Biochemist: The starting design is an antibody Fv against the bacterial protein SlyX.

The target sequence is MNNGLRDLARELYRAQQQVERLERLLLSASPEEGLAIQDELQDVRAERQQLQKIIDGRKDSSPLPRKF

The Fv starts as VH: QVQLVQSGAEVKKPGSSVKVSCKASGYAILLYGISWVRQAPGQGLEYLGIIYPLYDNTNYNEKFKGRVTITADKSTSTAYMELSSLRSEDTAVYYCARLNVLNIQLKTNKNVWGQGTMVTVSS VL: DVVMTQSPLSLPVTLGQPASISCRSSQSLLDSDGNNYLYWFQQRPGQSPRRLIYKASNRDSGVPDRFSGSGSGTDFTLKISRVEAEDVGVYYCMQDVSDTATFGQGTKLEIK

Predicted structure:
């Protein structure tokens, strides 16, 4: 049990670091670069939210993902 | 950037086993499944199996059930595929792939494949 | 196992012309959720495979809009509206409706 929480916490920390990196990059980005960074940032924020949801014990009853 | 880096090429004798590693880098790796596919020289693609590391759940192609074992070490973000009782027809390039999970909608392409690992089975 | 049959297996095409690849499955790929679990992959010479189309008709991000997928049930088609030199490679359909994913034999697209 605790090993699974450590792995999730590590993933969450890495996701948070990526959010912070992208936020910093966005501050100096050209308008064109900014659009691409915002798309990636939106994705990383969604992944972070999902990891947090799992860590908080919120049940996800969706079927397992397809193989491809 | 997310990358899948596989272990190096292997030459094996019939009857032995091979274990190929697939190290994932980046973030949120636990949210994805890791699939294994092989390709014999000049041939098409063949599915071997998948692991979902978050749930430690696996699915195998029945053709290889009993010979293939897929595992993951979540602390190192590494998946492994082991194929036992090797035969000459197991000579192939073995690929791992990480694909988007259905539970989140993403704007960017998260479809990532490893570079492939050549396994040659010969006497 | 669900058998996936592609045609043609070899597809020579003139640059700038359309190309069409057929894929037929031995069982319906339409799931109870209303989705067809049919996928198209591209493998350029010397490279790892790349997913182009998921769930029959959805392009992955970064795939040019000259690629389109269509079909339902057991009959599916990948179309390239104007073939470019970079499109050379082998194209595979694959189903993911059953417990074991299975690929078609591949269609080798080449210029001329």
């Amino acid at each position: 049990m605790n090993n699974g929480l450590r792995d999730l916490a590590r993933e969450l920390y890495r996701a948070q670091q990526q959010v912070e990196r992208l936020e910093r990059l966005l501050l100096s980005a050209s308008p064109e670069e900014g659009l691409a960074i915002q798309d990636e940032l939106q994705d990383v924020r969604a992944e972070r939210q999902q990891l947090q949801k799992i860590i908080d014990g919120r049940k996800d009853s969706s079927p397992l993902p397809r193989k491809f | 950037q997310v990358q899948l880096v596989q272990s190096g090429a292997e030459v094996k004798k019939p009857g032995s086993s091979v274990k190929v590693s697939c190290k994932a880098s980046g973030y949120a790796i636990l949210l994805y499944g890791i699939s294994w596919v092989r390709q014999a020289p000049g041939q098409g693609l063949e599915y071997l199996g998948i692991i979902y590391p978050l749930y430690d759940n696996t699915n195998y192609n029945e053709k290889f059930k009993g010979r293939v074992t897929i595992t993951a070490d979540k602390s190192t973000s590494t998946a492994y595929m082991e194929l036992s009782s090797l035969r000459s027809e197991d000579t192939a390039v073995y690929y791992c792939a990480r694909l988007n999970v259905l539970n989140i909608q993403l704007k960017t392409n998260k479809n990532v494949w490893g570079q492939g690992t050549m396994v040659t089975v010969s006497s | 196992d669900v058998v996936m049959t592609q045609s043609p297996l070899s597809l020579p095409v003139t640059l700038g012309q359309p190309a069409s690849i057929s894929c037929r499955s031995s069982q319906s790929l339409l799931d109870s959720d209303g989705n067809n679990y049919l996928y198209w992959f591209q493998q350029r010479p010397g490279q790892s495979p790349r997913r182009l189309i998921y769930k029959a008709s959805n392009r992955d991000s970064g795939v040019p809009d000259r690629f389109s997928g269509s079909g339902s049930g057991t009959d599916f088609t990948l179309k390239i509206s104007r073939v470019e030199a970079e499109d050379v490679g082998v194209y595979y359909c694959m189903q993911d409706v059953s417990d074991t994913a299975t690929f078609g034999q591949g269609t080798k697209l080449e210029i001329k």

How does it sit?

Structural biologist: Every structure and binding outcome here is computed rather than measured. Numbering is sequential along each chain; H: and L: mark the heavy and light chains, and target residues have no prefix. CDR-H1 and CDR-H3 lie against an acidic helical surface that includes E11, D39, D43 and E47. The target's tail, P65 to F68, reaches between the two chains.

Biochemist: In the first round, does H:K107E leave affinity intact?

Structural biologist: No, predicted affinity drops. The CDR-H3 lysine lies against D39 and Q42, and its backbone hydrogen-bonds to D43. The variant has no reliable pose, but a glutamate beside those aspartates would probably be repelled.

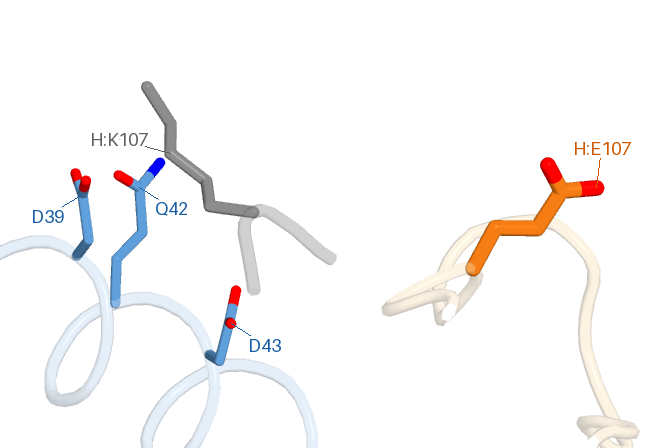
H:K107E near D39, Q42 and D43, overlaid on the earlier pose, with the old side chain gray, the new one orange and target residues blue. Here and below, any dashes link polar atoms that lie close in one sampled model; a bond that most other predictions lack is treated as absent in the text.

Biochemist: Would H:I29E with H:K107H bind less well than the baseline?

Structural biologist: Yes, less well, the prediction says. H:I29 bonds to E11 through its backbone, and the new contacts are uncertain. Adding an acid while replacing lysine with mostly neutral histidine plausibly suits this acidic surface poorly, though neither edit can be singled out.

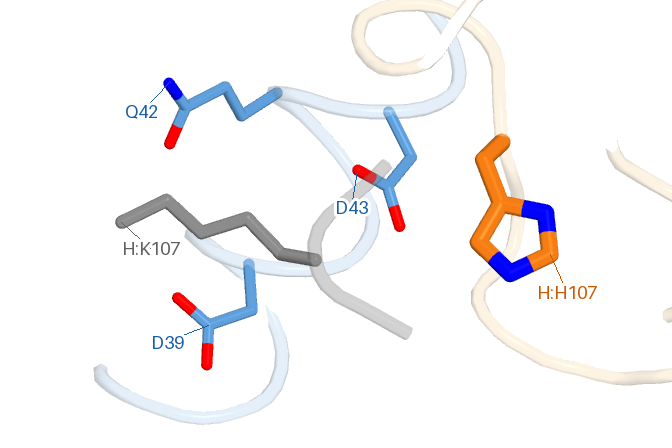
H:K107H near D39, Q42 and D43, overlaid on the earlier pose.

Biochemist: Would you keep or drop H:Y52L with H:K107E?

Structural biologist: Drop it; modelled binding suffers badly. H:Y52, in CDR-H2, rests on P65 and hydrogen-bonds to its backbone. The variant cannot be placed confidently, but H:K107E alone costs less, which suggests that losing the tyrosine adds to the damage.

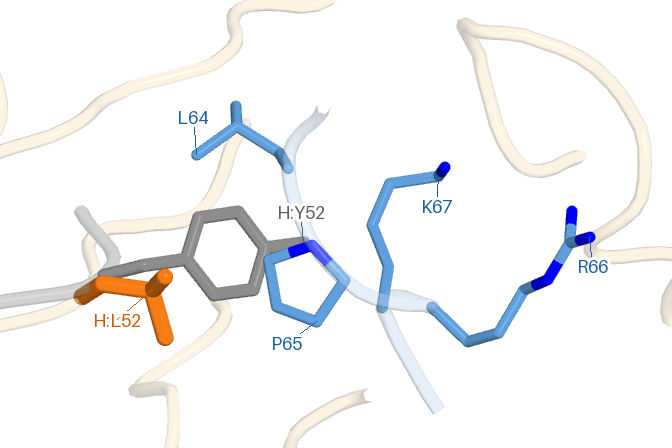
H:Y52L beside target residues L64 to K67.

Biochemist: With H:K107F and L:Y37D, is binding tightened or loosened?

Structural biologist: Loosened, by the look of the prediction. The pair removes both the positive charge near D39 and the CDR-L1 ring lying against R66. Either loss could matter, and there is no dependable pose to show what replaces them.

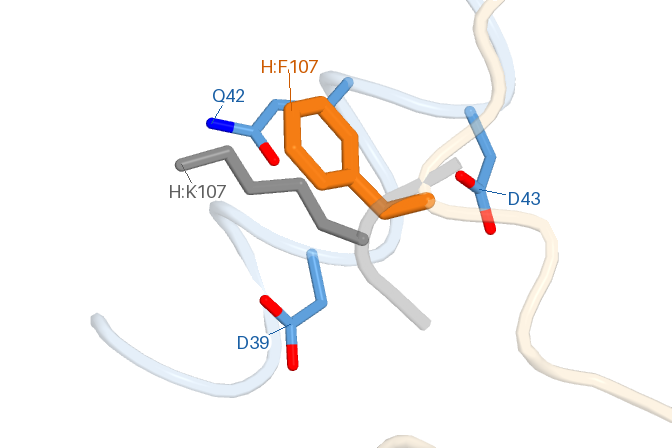
H:K107F beside D39, Q42 and D43.

Biochemist: Does affinity survive L:A101R?

Structural biologist: No, computed affinity falls steeply. This CDR-L3 alanine touches F68 where the chains meet. Arginine's position is unresolved, but a long, charged side chain probably fits badly in that largely hydrophobic pocket.

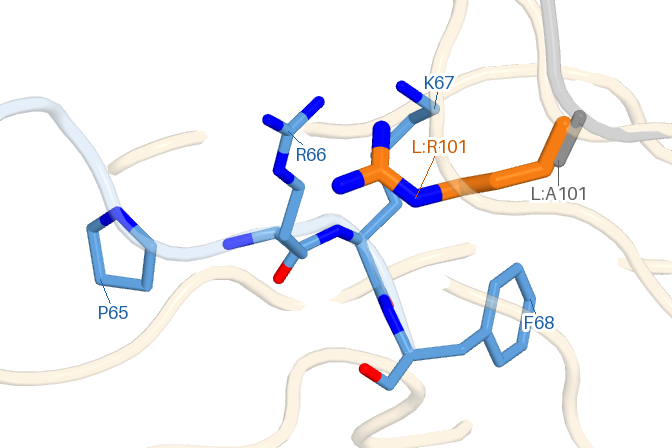
L:A101R near target residues P65 to F68, overlaid on the earlier pose.

Biochemist: Would L:A101L bind less well than the baseline?

Structural biologist: Yes, it is expected to bind far less well, again without a trustworthy pose. Leucine is chemically a good partner for F68, so taken with arginine, it points to size as the likely problem.

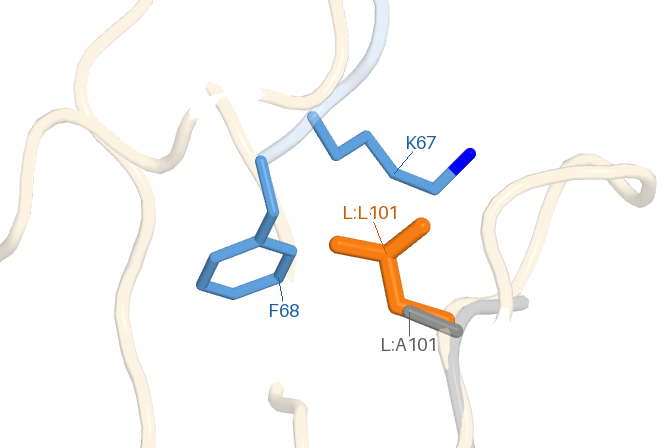
L:A101L near K67 and F68, overlaid on the earlier pose.

Biochemist: Is H:Y52L with H:K107S one to keep or drop?

Structural biologist: Drop it; predicted binding is much weaker. Serine brings no negative charge toward D39, yet the pair still gives up the lysine there and the ring on P65. With the new arrangement uncertain, I can't divide the blame.

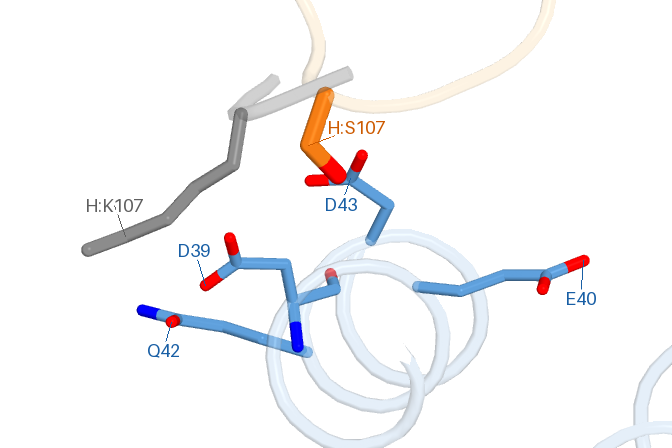
H:K107S near D39, E40, Q42 and D43, overlaid on the earlier pose.

Biochemist: Do H:Y27K and H:I104H together tighten or loosen binding?

Structural biologist: They loosen it greatly in the model. H:Y27 leans on R14, Q18 and V44, and H:I104 on E47 and Q50. Lysine might be repelled by R14, and histidine might pack less neatly than isoleucine, but no reliable structure supports either idea.

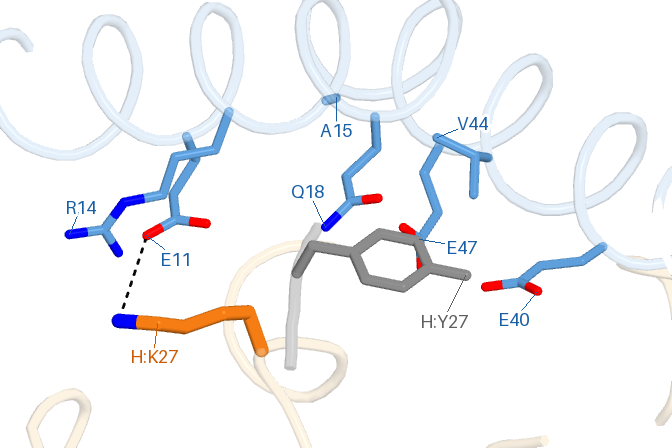
H:Y27K with target residues including R14, Q18 and V44.

Biochemist: Do H:I29F and H:L102Y leave affinity intact?

Structural biologist: Predicted affinity actually rises sharply, and both edits enter the baseline. H:F29 keeps the backbone bond to E11, and H:Y102 sits on P65 as the leucine does. Nearby, E47 gains a backbone hydrogen bond from H:A28 and packing from H:Y32, while H:Y27 leaves Q18 and H:K110 stops packing against D43. The larger rings may settle the loops against the target, but their own contacts don't explain the gain, and neither earns the credit alone.

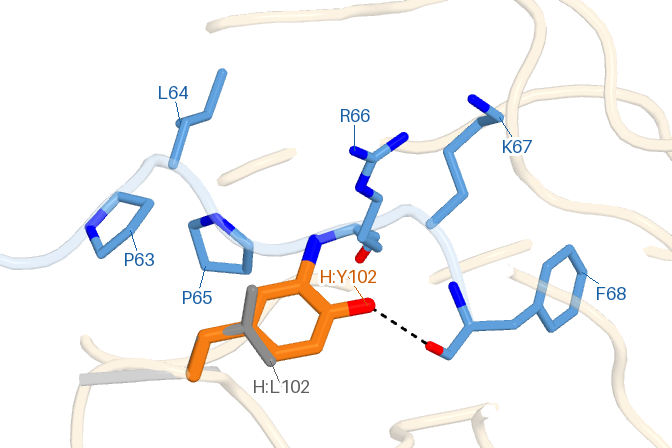
H:L102Y beside target residues P63 to F68.

Biochemist: Would H:L31F bind less well than this new baseline?

Structural biologist: Yes, far less well, as modelled. The leucine nestles against E47, Q50 and L51. No convincing pose emerges for phenylalanine, whose rigid ring may be too bulky for that spot on the helix.

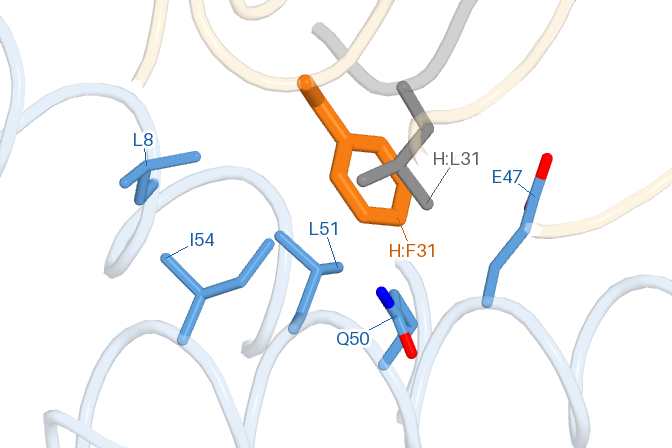
H:L31F among L8, E47, Q50, L51 and I54.

Biochemist: Would you keep H:Y52H or drop it?

Structural biologist: Either way; predicted binding hardly shifts, so the baseline retains tyrosine. Histidine gives up the packing and hydrogen bond at P65 and touches L64 instead. That bond therefore seems dispensable, at least while a flat ring remains.

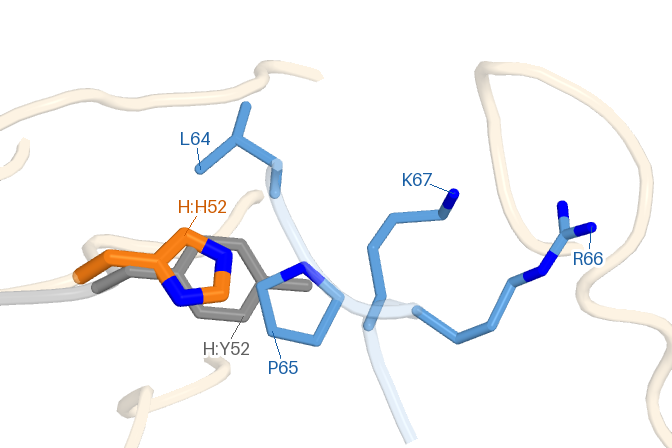
H:Y52H beside target residues L64 to K67.

Biochemist: With H:Y52L and H:K107P, is binding tighter or looser?

Structural biologist: Looser, according to the prediction. H:L52 trades P65 for L64, which H:N57 now touches too. H:P107 rests against Q42 and D43 but loses the D39 contact and the backbone bond to D43, as fits a residue with no amide hydrogen. Both edits may contribute.

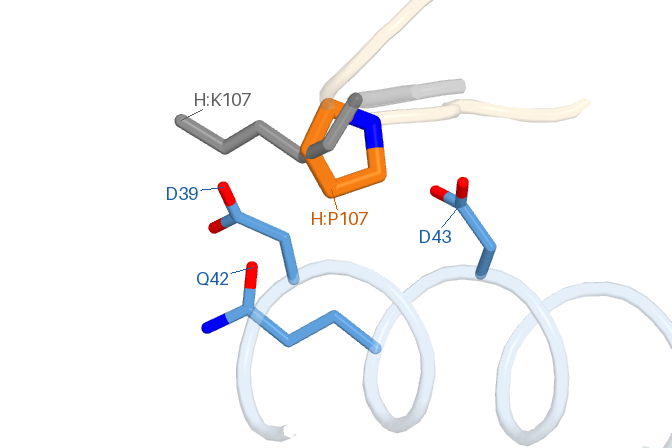
H:K107P beside D39, Q42 and D43.

Biochemist: Does H:A28M preserve affinity?

Structural biologist: No, computed affinity declines. Methionine still touches E47 and also reaches E11, A15 and L51, but alanine's backbone bond to E47 is gone. Perhaps the longer side chain holds the loop away from the helix, costing more than the extra packing returns.

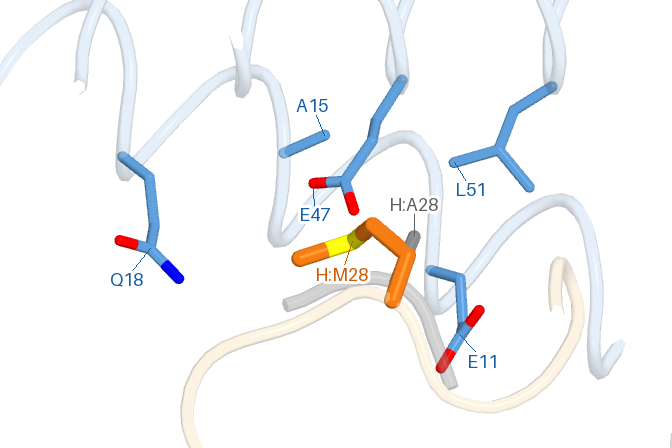
H:A28M among E11, A15, Q18, E47 and L51.

Biochemist: Would H:F29R bind more weakly than the baseline?

Structural biologist: Yes, it is predicted to bind much more weakly. The backbone bond to E11 gives way to salt bridges with E40 and D43, and the pose shifts. H:A28 loses its hold on E47, while H:L30 leaves D7 and bonds to E47. Arginine seems to pull CDR-H1 out of position, so even well-matched charges can be costly.

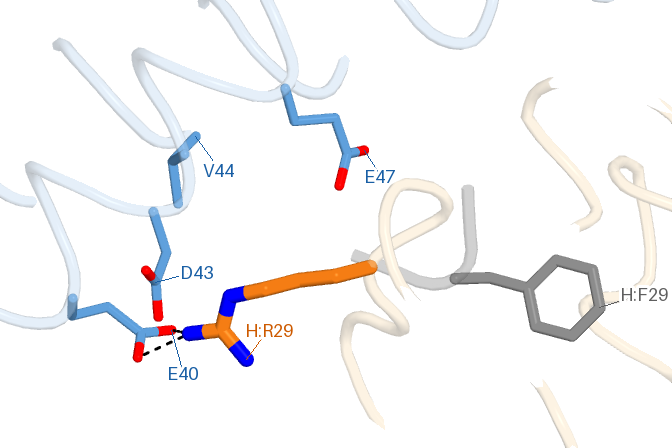
H:F29R near E40, D43, V44 and E47, with the old binder overlaid on the new pose.

Biochemist: Should L:D31S be kept or dropped?

Structural biologist: Either would do; modelled binding is about the same, and the aspartate stays. Its salt bridge with R66 disappears, and serine only grazes that arginine. The bridge may be worth little because pairing charges means stripping water from both.

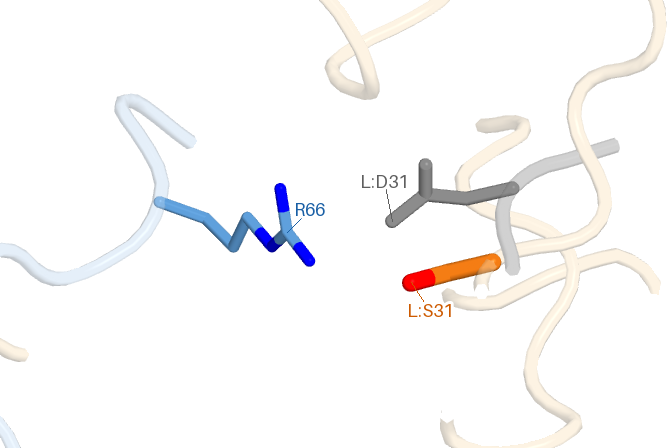
L:D31S beside R66.

Biochemist: Does H:L99V tighten or loosen binding?

Structural biologist: It tightens predicted binding and joins the baseline. Leucine touches only F68, whereas valine meets K67 as well. Framework residues H:W113 and L:F103 now reach F68, and L:A101 reaches K67. The shorter side chain probably lets the tail seat more snugly. That apparently outweighs H:L30 leaving L8, H:V101 leaving P65, and L:D99 losing its backbone bond to K67.

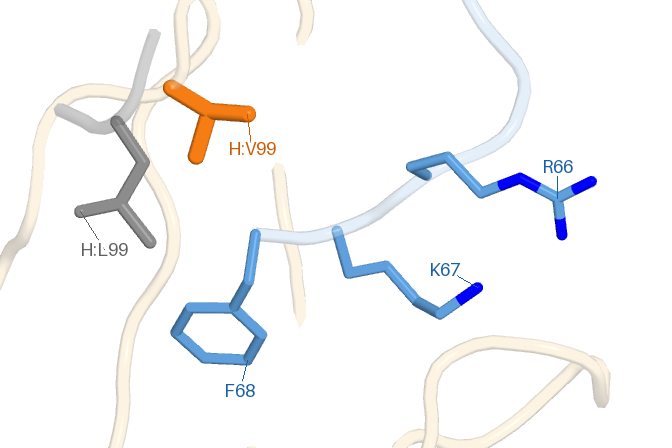
H:L99V near R66, K67 and F68, with the old binder overlaid on the new pose.

Biochemist: Which design comes out best overall?

Structural biologist: The one carrying H:I29F, H:L102Y and H:L99V, which is predicted to bind far better than the start. Its interface is confidently modelled, with H:Y102 now spanning Q50 and I54 on the helix and P63 in the tail.

Its sequence is VH: QVQLVQSGAEVKKPGSSVKVSCKASGYAFLLYGISWVRQAPGQGLEYLGIIYPLYDNTNYNEKFKGRVTITADKSTSTAYMELSSLRSEDTAVYYCARVNVYNIQLKTNKNVWGQGTMVTVSS VL: DVVMTQSPLSLPVTLGQPASISCRSSQSLLDSDGNNYLYWFQQRPGQSPRRLIYKASNRDSGVPDRFSGSGSGTDFTLKISRVEAEDVGVYYCMQDVSDTATFGQGTKLEIK

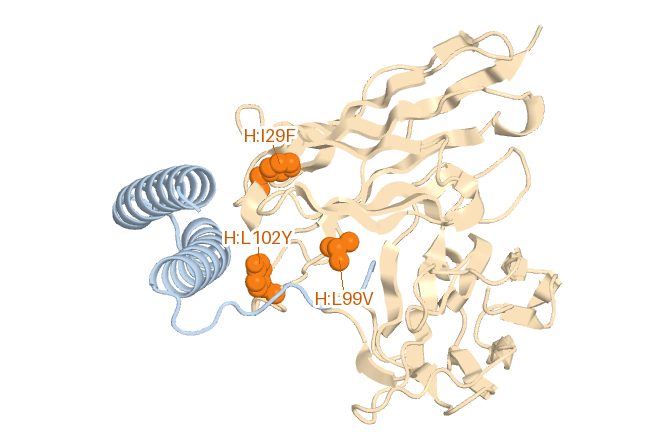
The final complex, with the target pale blue, the binder pale orange and side chains that differ from the start as orange spheres.

Biochemist: So what does this target want from a binder?

Structural biologist: The predictions favor a hydrophobic pocket with room for F68, lined by H:V37, H:Y47, H:W113, L:F41, L:M94 and L:F103, with compact side chains at H:V99 and L:A101. Beside it, L:D96 pairs with K67 and bonds to the tail's backbone, while histidine can stand in for H:Y52.

On the helices, they favor the aromatic pair H:F29 and H:Y102, a small H:A28 and an aliphatic H:L31, with CDR-H1 backbone bonds to E11 and E47. H:K107 supplies a positive charge near D39 and, with H:T108, hydrogen-bonds to D43.

They argue against added bulk at L:A101, H:A28 or H:L31, an acid in place of H:K107, and an arginine in place of H:F29, where new salt bridges come at the price of the loop's existing hold.